Interviewer: The site on our target, 4a-hydroxytetrahydrobiopterin dehydratase from Moraxella, is a mostly helical surface where alanines, methionines and aromatic rings lie beside charged side chains. How does a nanobody cover the greasy parts while accommodating the charges?

The target sequence is: MSSLTADQVALQLDTLPNWQQDGNSLIKTYQFADFATAMAFIMRVAFYAESLEHYPTWENYFNTVKVRIGDAKQGAVQSRDVQLAKRMESAAAGFTAQ

The starting nanobody, numbered sequentially rather than by an antibody scheme, is: EVQLVESGGGLVQPGGSLRLSCAASGFISSIMAVGWFRQAPGQEREFVALILTRFPLTDYSDSAKGRFTISRDNAKNTVYLQMNSLKPEDTGVYFCAAMTLPLVPGRNPYKVYWGQGTQVTVSS

Folding the sequences together gives this model.
């Protein structure tokens, strides 16, 4: 819904394992057991992203999914960027990516 | 285009069971995944389960694990959600959704189609 301050972003990142801020975007790379598992993660997140009308920029390479949330030109990390990151963490927890 | 029709909803007592069906028609060869979502009044649509069509893999929400089973009958182009040990908090409209690979390269590679929903009510 709204822009987050730097302190607010830092607070949110404390609860999001291996997520980092890159400029005004959030980034993480996931590694899964195999390609099928990476695809299941992507499909679960895609259903959420469609329902939220908020989409990541991401790449899949075999078992690896590199994620960026937030437009490169946005002026601050948005609260919905954090919401999508949390949904991704929830989806990943169903798989053995850690 | 893909069309999805849900059925099998109804009223059931706590502890009971229901089996939902999601029948797919149209350009079904493009379907890569089918999922079930649910929505209670005033709530956001919540993930329940998904099944991949090209790999033997299923995934469940925490609330569905151990109680619900998603399965697929390829001959009937139908995905099922077997719901056991139902609780009042499972009440809501259940939607199936299909994710397809679009034919046009260089765009978002996935397109989602939603069914109309089927009501599940669990009440004592």
């Amino acid at each position: 819904m709204s822009s987050l301050t730097a302190d607010q972003v830092a607070l949110q990142l404390d609860t999001l394992p291996n997520w980092q801020q890159d400029g005004n975007s959030l980034i993480k790379t996931y590694q899964f057991a195999d390609f099928a598992t990476a695809m299941a993660f992507i499909m679960r997140v895609a259903f959420y992203a469609e329902s939220l009308e908020h989409y990541p920029t991401w790449e899949n390479y075999f078992n690896t999914v590199k994620v960026r949330i937030g437009d490169a030109k946005q002026g601050a990390v948005q609260s919905r960027d954090v919401q999508l990151a949390k949904r991704m963490e929830s989806a990943a927890a169903g798989f053995t990516a850690q | 285009e893909v069309q999805l029709v849900e059925s099998g909803g109804g009223l059931v007592q706590p502890g009971g069971s229901l089996r939902l069906s999601c029948a797919a028609s149209g350009f079904i060869s493009s379907i890569m995944a089918v999922g079930w979502f649910r929505q209670a009044p005033g709530q956001e649509r919540e993930f329940v389960a998904l099944i991949l069509t090209r790999f033997p893999l299923t995934d469940y929400s925490d609330s569905a694990k151990g109680r619900f089973t998603i399965s697929r009958d390829n001959a009937k182009n139908t995905v099922y959600l077997q719901m056991n040990s139902l609780k009042p908090e499972d009440t809501g409209v259940y939607f199936c959704a299909a994710m397809t690979l679009p034919l046009v390269p260089g765009r978002n590679p996935y397109k989602v189609y939603w069914g109309q929903g089927t009501q599940v009510t669990v009440s004592s």

Designer: It starts with CDR and framework side chains against target Met43 and Phe47, and with salt bridges from binder Asp59 to target Arg44 and binder Glu44 to target Arg87. Nothing here is measured in a lab: structures and effects alike are computer predictions. Each round is compared with the parent sequence, the best design so far.

Interviewer: What does Phe55Ile do in the binder's CDR2?

Designer: It comes out level in the prediction, so the parent sequence stays. The phenylalanine rests on target Phe35 and Ala36. Isoleucine is also hydrophobic, but its placement is too uncertain to say whether it takes over that packing.

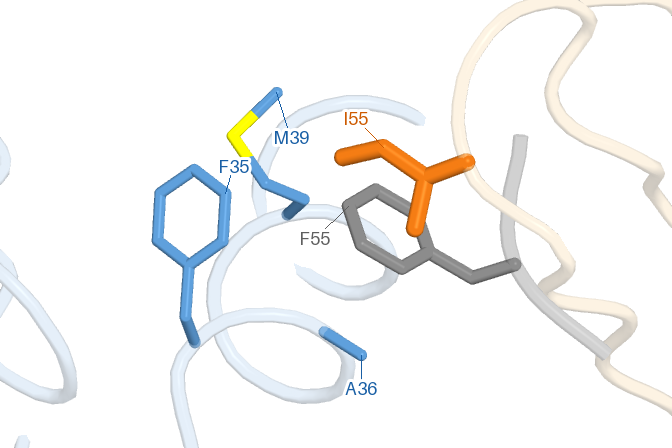
Phe55Ile near target Phe35, Ala36 and Met39, with the old side chain gray, the new one orange and target residues blue. These views use one predicted model apiece and draw its polar contacts as dashes; the text follows the consensus of the predictions, so the two can differ.

Interviewer: And Tyr110Phe, in CDR3?

Designer: Predicted binding is about the same, and tyrosine stays. It lies against target Ile42, whereas phenylalanine only grazes target Ala46. That suggests neither the hydroxyl nor the Ile42 contact contributes much.

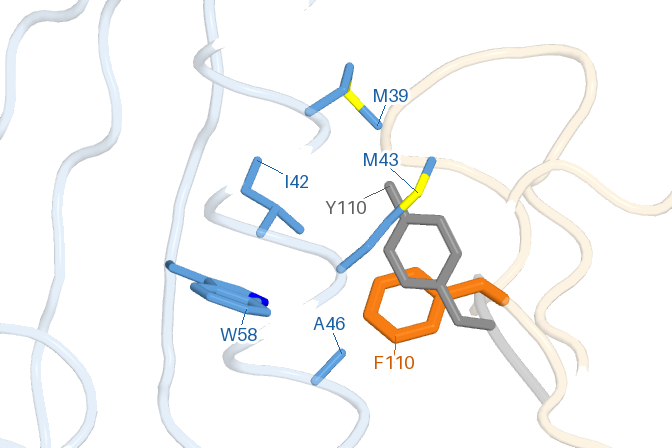
Tyr110Phe with target Met39, Ile42, Met43, Ala46 and Trp58.

Interviewer: What about a polar side chain in CDR2, with Phe55Gln?

Designer: The prediction hardly moves, and the change is not kept. An amide should be a poorer partner than a ring for target Phe35 and Ala36, but with no reliable placement for glutamine, the contacts cannot explain the tolerance.

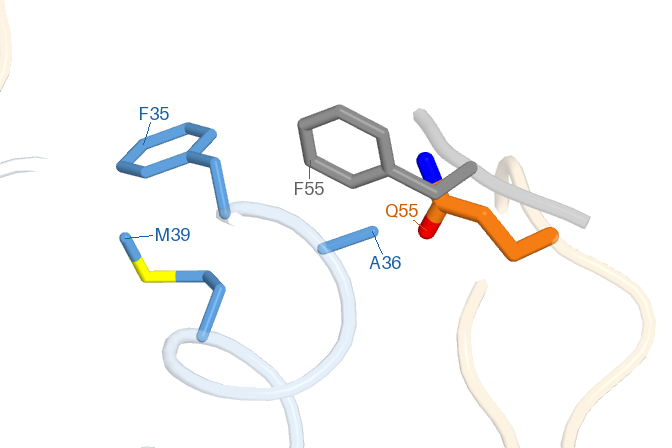
Phe55Gln beside target Phe35, Ala36 and Met39.

Interviewer: How does Phe55Pro fare?

Designer: It ties with the parent sequence, which stands. Proline removes the aromatic ring that meets target Phe35 and restricts the loop's backbone, though where it settles is unclear.

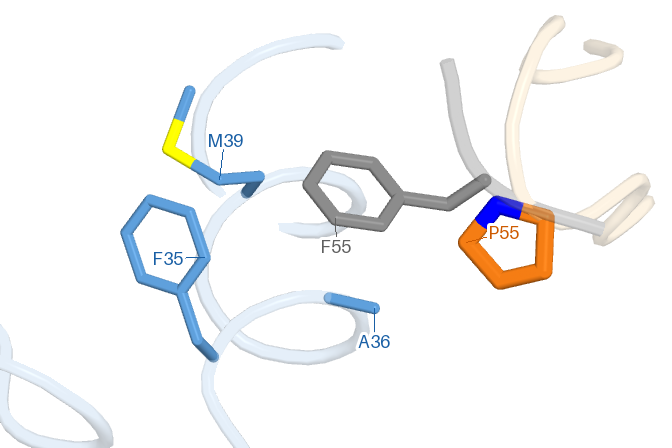
Phe55Pro beside target Phe35, Ala36 and Met39.

Interviewer: What happens with Met99Tyr in CDR3?

Designer: It is predicted to leave the complex about as stable, so methionine remains. Both side chains cover target Met43 and Ala46, but tyrosine reaches target Ile42 in place of Phe47. This looks like an even exchange of hydrophobic contact.

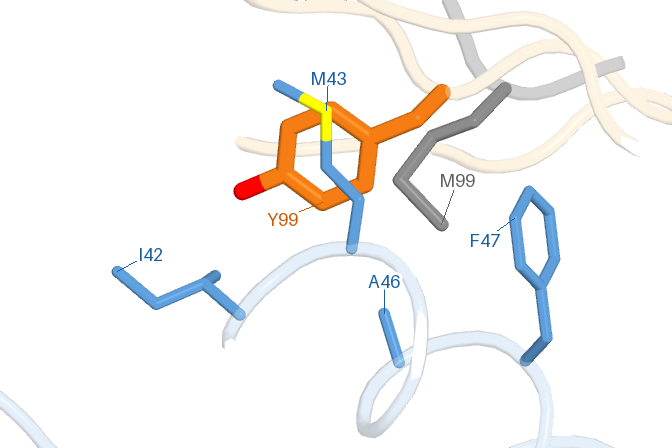
Met99Tyr with target Ile42, Met43, Ala46 and Phe47.

Interviewer: And replacing a ring with a branched chain, in Tyr110Leu?

Designer: That comes out neither ahead nor behind, and is set aside. Whether leucine replaces the tyrosine's contact with target Ile42 is unresolved, but an aromatic ring seems dispensable here.

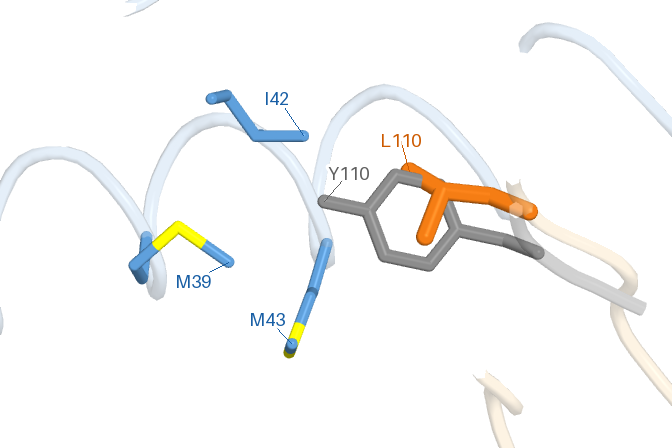
Tyr110Leu near target Met39, Ile42 and Met43.

Interviewer: What does the round with Phe55Val show?

Designer: Predicted binding is essentially unchanged, so phenylalanine stays. Valine offers less surface to target Phe35 and Ala36, and its position is uncertain. With such different replacements all tying, the ring's packing probably adds little.

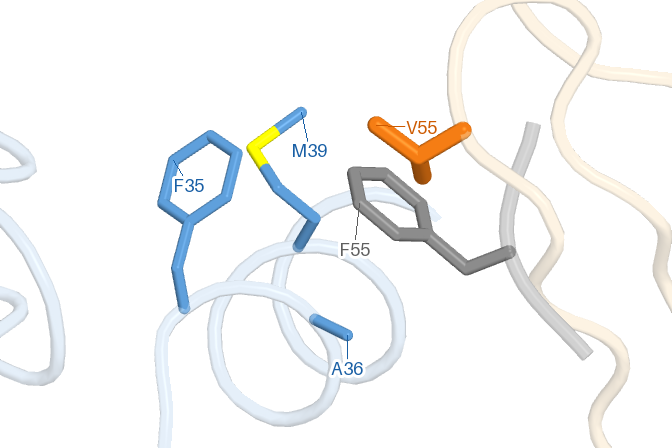
Phe55Val beside target Phe35, Ala36 and Met39.

Interviewer: Leu103Lys puts a charge into CDR3. What follows?

Designer: The prediction is much the same, and leucine is retained. It has no consistent contact with the target, which may be why the swap matters so little. The lysine cannot be placed with confidence.

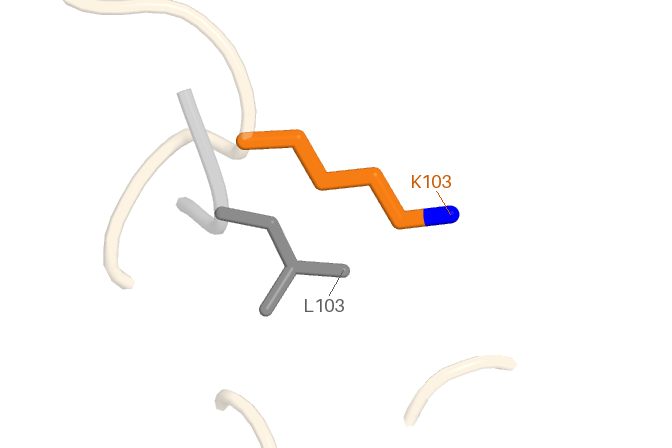
Leu103Lys, with no target residue close enough to be drawn.

Interviewer: How about Val112Ile, further along CDR3?

Designer: It draws level in the prediction and is not carried forward. Valine touches target Phe47 and Glu50, while isoleucine keeps only Glu50. The nanobody also shifts, losing the salt bridge to target Arg87, binder Phe47's contact with target Arg44, and binder Phe55's with target Phe35. The contacts do not explain why those losses carry no evident cost.

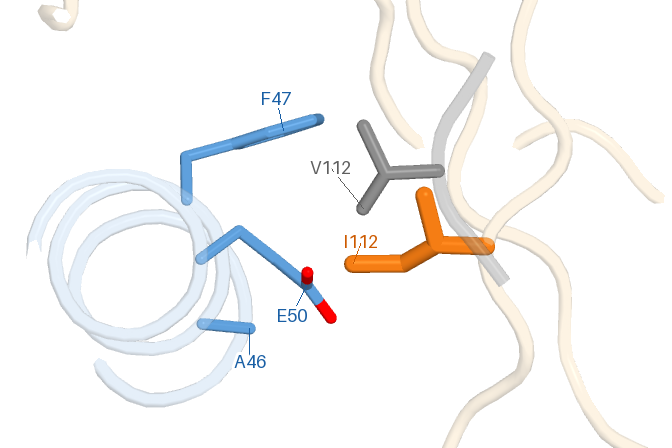
Val112Ile with target Ala46, Phe47 and Glu50.

Interviewer: What is the effect of Leu57Val in CDR2?

Designer: It is predicted to bind more tightly and becomes the parent sequence. Leucine lies over target Ala36 and Ala40, while valine in this variant meets only Ala36, so added contact is not the explanation. Perhaps a shorter, beta-branched side chain fits more easily against the helix or steadies the binder's backbone.

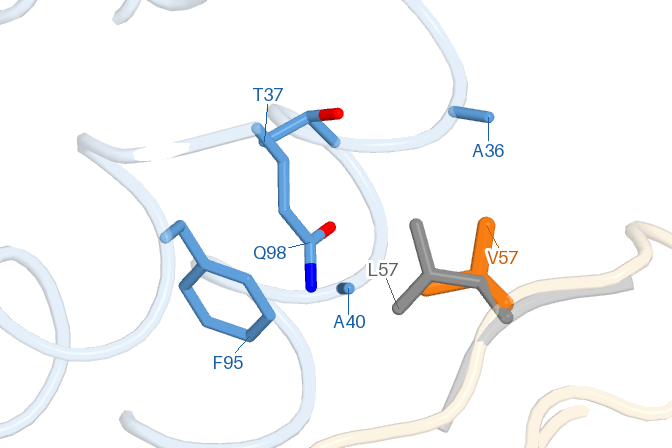
Leu57Val with target Ala36, Thr37, Ala40, Phe95 and Gln98.

Interviewer: With Val57 in place, what does Gly35Asp do at the end of CDR1?

Designer: This change is predicted to destabilize the complex, so glycine stays. Glycine just brushes target Phe47. Aspartate has no dependable placement, but it may crowd that ring or force a charge into greasy surroundings.

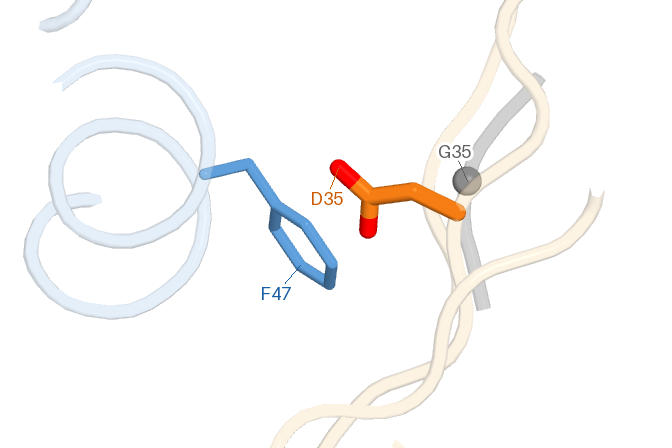
Gly35Asp beside target Phe47.

Interviewer: And Ala98Leu, near the start of CDR3?

Designer: The two designs come out about even, and alanine is kept. Either residue makes only glancing contact with target Phe47, so the extra bulk probably points elsewhere. Binder Ala33 gains packing against that ring, without apparent benefit.

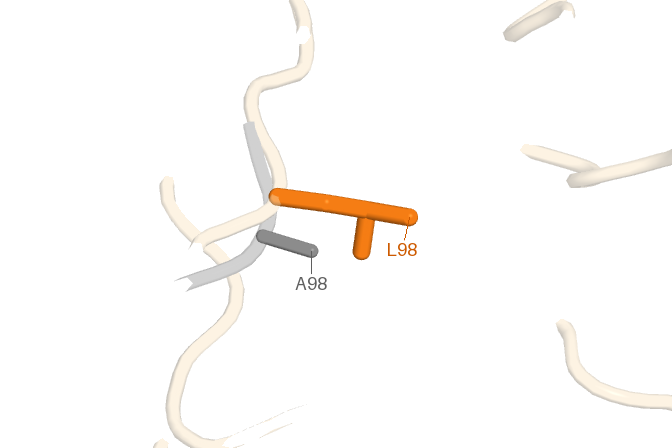
Ala98Leu, with no target residue close enough to be drawn.

Interviewer: Arg107Ser takes a charge out of CDR3. How does that compare?

Designer: It makes no real difference to predicted binding, and the parent sequence stands. Neither arginine nor serine engages the target steadily, so the charge appears to play little part in the interface.

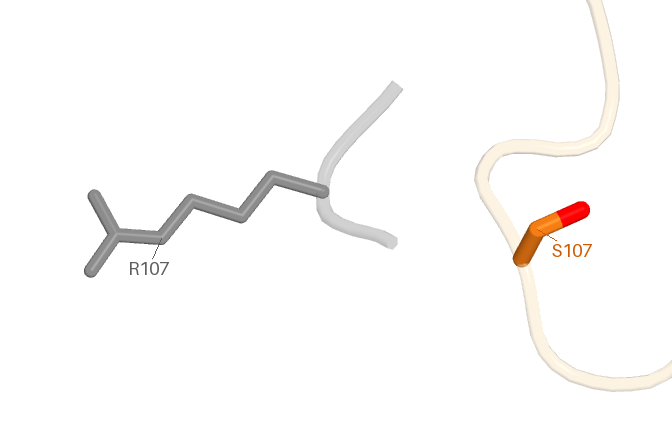
Arg107Ser, with the old binder laid onto the new pose and no target residue close enough to be drawn.

Interviewer: What about Leu50Met in CDR2?

Designer: It comes out ahead in the prediction, and Met50 joins Val57 in the parent sequence. Leucine leans only on target Arg44. Methionine keeps that contact and also reaches target Ala40, Met43 and Phe47. Its longer, unbranched chain plausibly bends along successive helical turns in a way that forked leucine cannot.

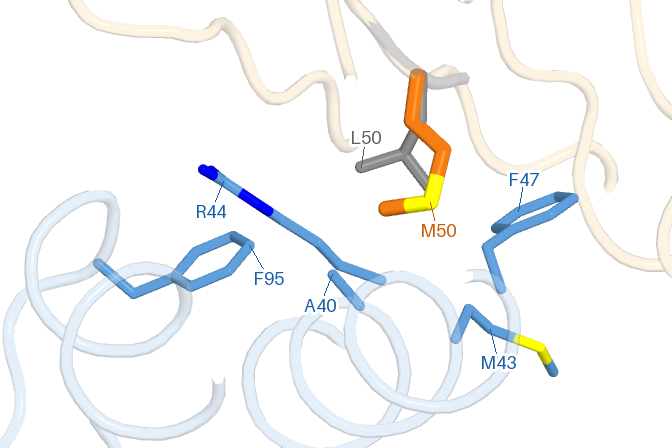
Leu50Met with target Ala40, Met43, Arg44, Phe47 and Phe95.

Interviewer: And Asn108Trp in CDR3?

Designer: That change is predicted to stabilize the complex by a large margin, and it is kept. Asparagine rests only on target Tyr55. Tryptophan spreads across target Ala46, Ala49, Tyr55, Pro56 and Trp58, and forms a hydrogen bond to target Glu50. The likely reason is that the small alanines leave room for a broad ring, bordered by proline and aromatic residues. Tryptophan can bury that surface while also serving a polar partner, though this round cannot separate the two effects.

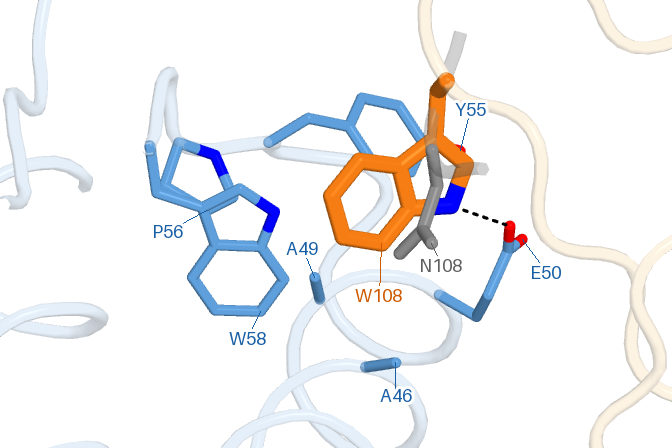
Asn108Trp with target Ala46, Ala49, Glu50, Tyr55, Pro56 and Trp58.

Interviewer: On that parent sequence, what does Gly35Thr do?

Designer: The variant is predicted to bind more weakly and is dropped. Threonine presses against target Phe47, which glycine only skims, while binder Glu44 loses its salt bridge to target Arg87. Since neutral threonine and charged aspartate both fall behind, lack of room is a likelier shared cause than charge.

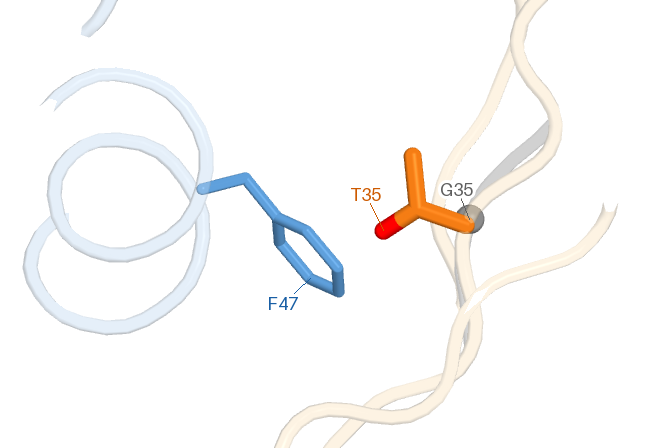
Gly35Thr beside target Phe47.

Interviewer: Which design is best overall?

Designer: The one carrying Leu57Val, Leu50Met and Asn108Trp. It comes out far ahead of the start in the prediction, with moderate confidence in its modelled interface.

Its sequence is: EVQLVESGGGLVQPGGSLRLSCAASGFISSIMAVGWFRQAPGQEREFVAMILTRFPVTDYSDSAKGRFTISRDNAKNTVYLQMNSLKPEDTGVYFCAAMTLPLVPGRWPYKVYWGQGTQVTVSS

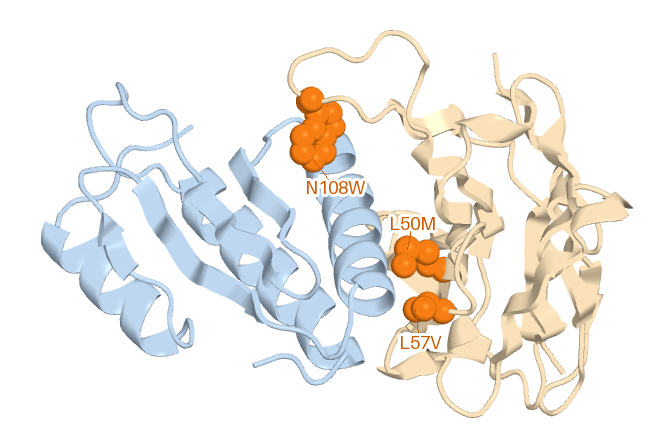
The whole final complex, with the target pale blue, the binder pale orange and side chains that differ from the start as orange spheres.

Interviewer: So what does this target want from a binder?

Designer: The predictions favor closely fitted hydrophobic cover of the helical face around target Met43 and Phe47. Binder Met32, Ala33 and Leu52 meet the methionine, binder Phe37, Ala97 and Val112 meet the ring, and binder Met99 spans both. Acidic binder residues 44 and 59 pair with target arginines, although no round tests them directly.

Above all, the predictions favor a large aromatic able to hydrogen bond, tryptophan, at binder position 108. They also prefer flexible methionine at 50 and compact valine at 57. Binder positions 55, 98, 99, 103, 107, 110 and 112 tolerate the replacements tried without gaining from them. What they suggest avoiding is added bulk or charge at binder position 35, where glycine appears to leave target Phe47 the room it needs.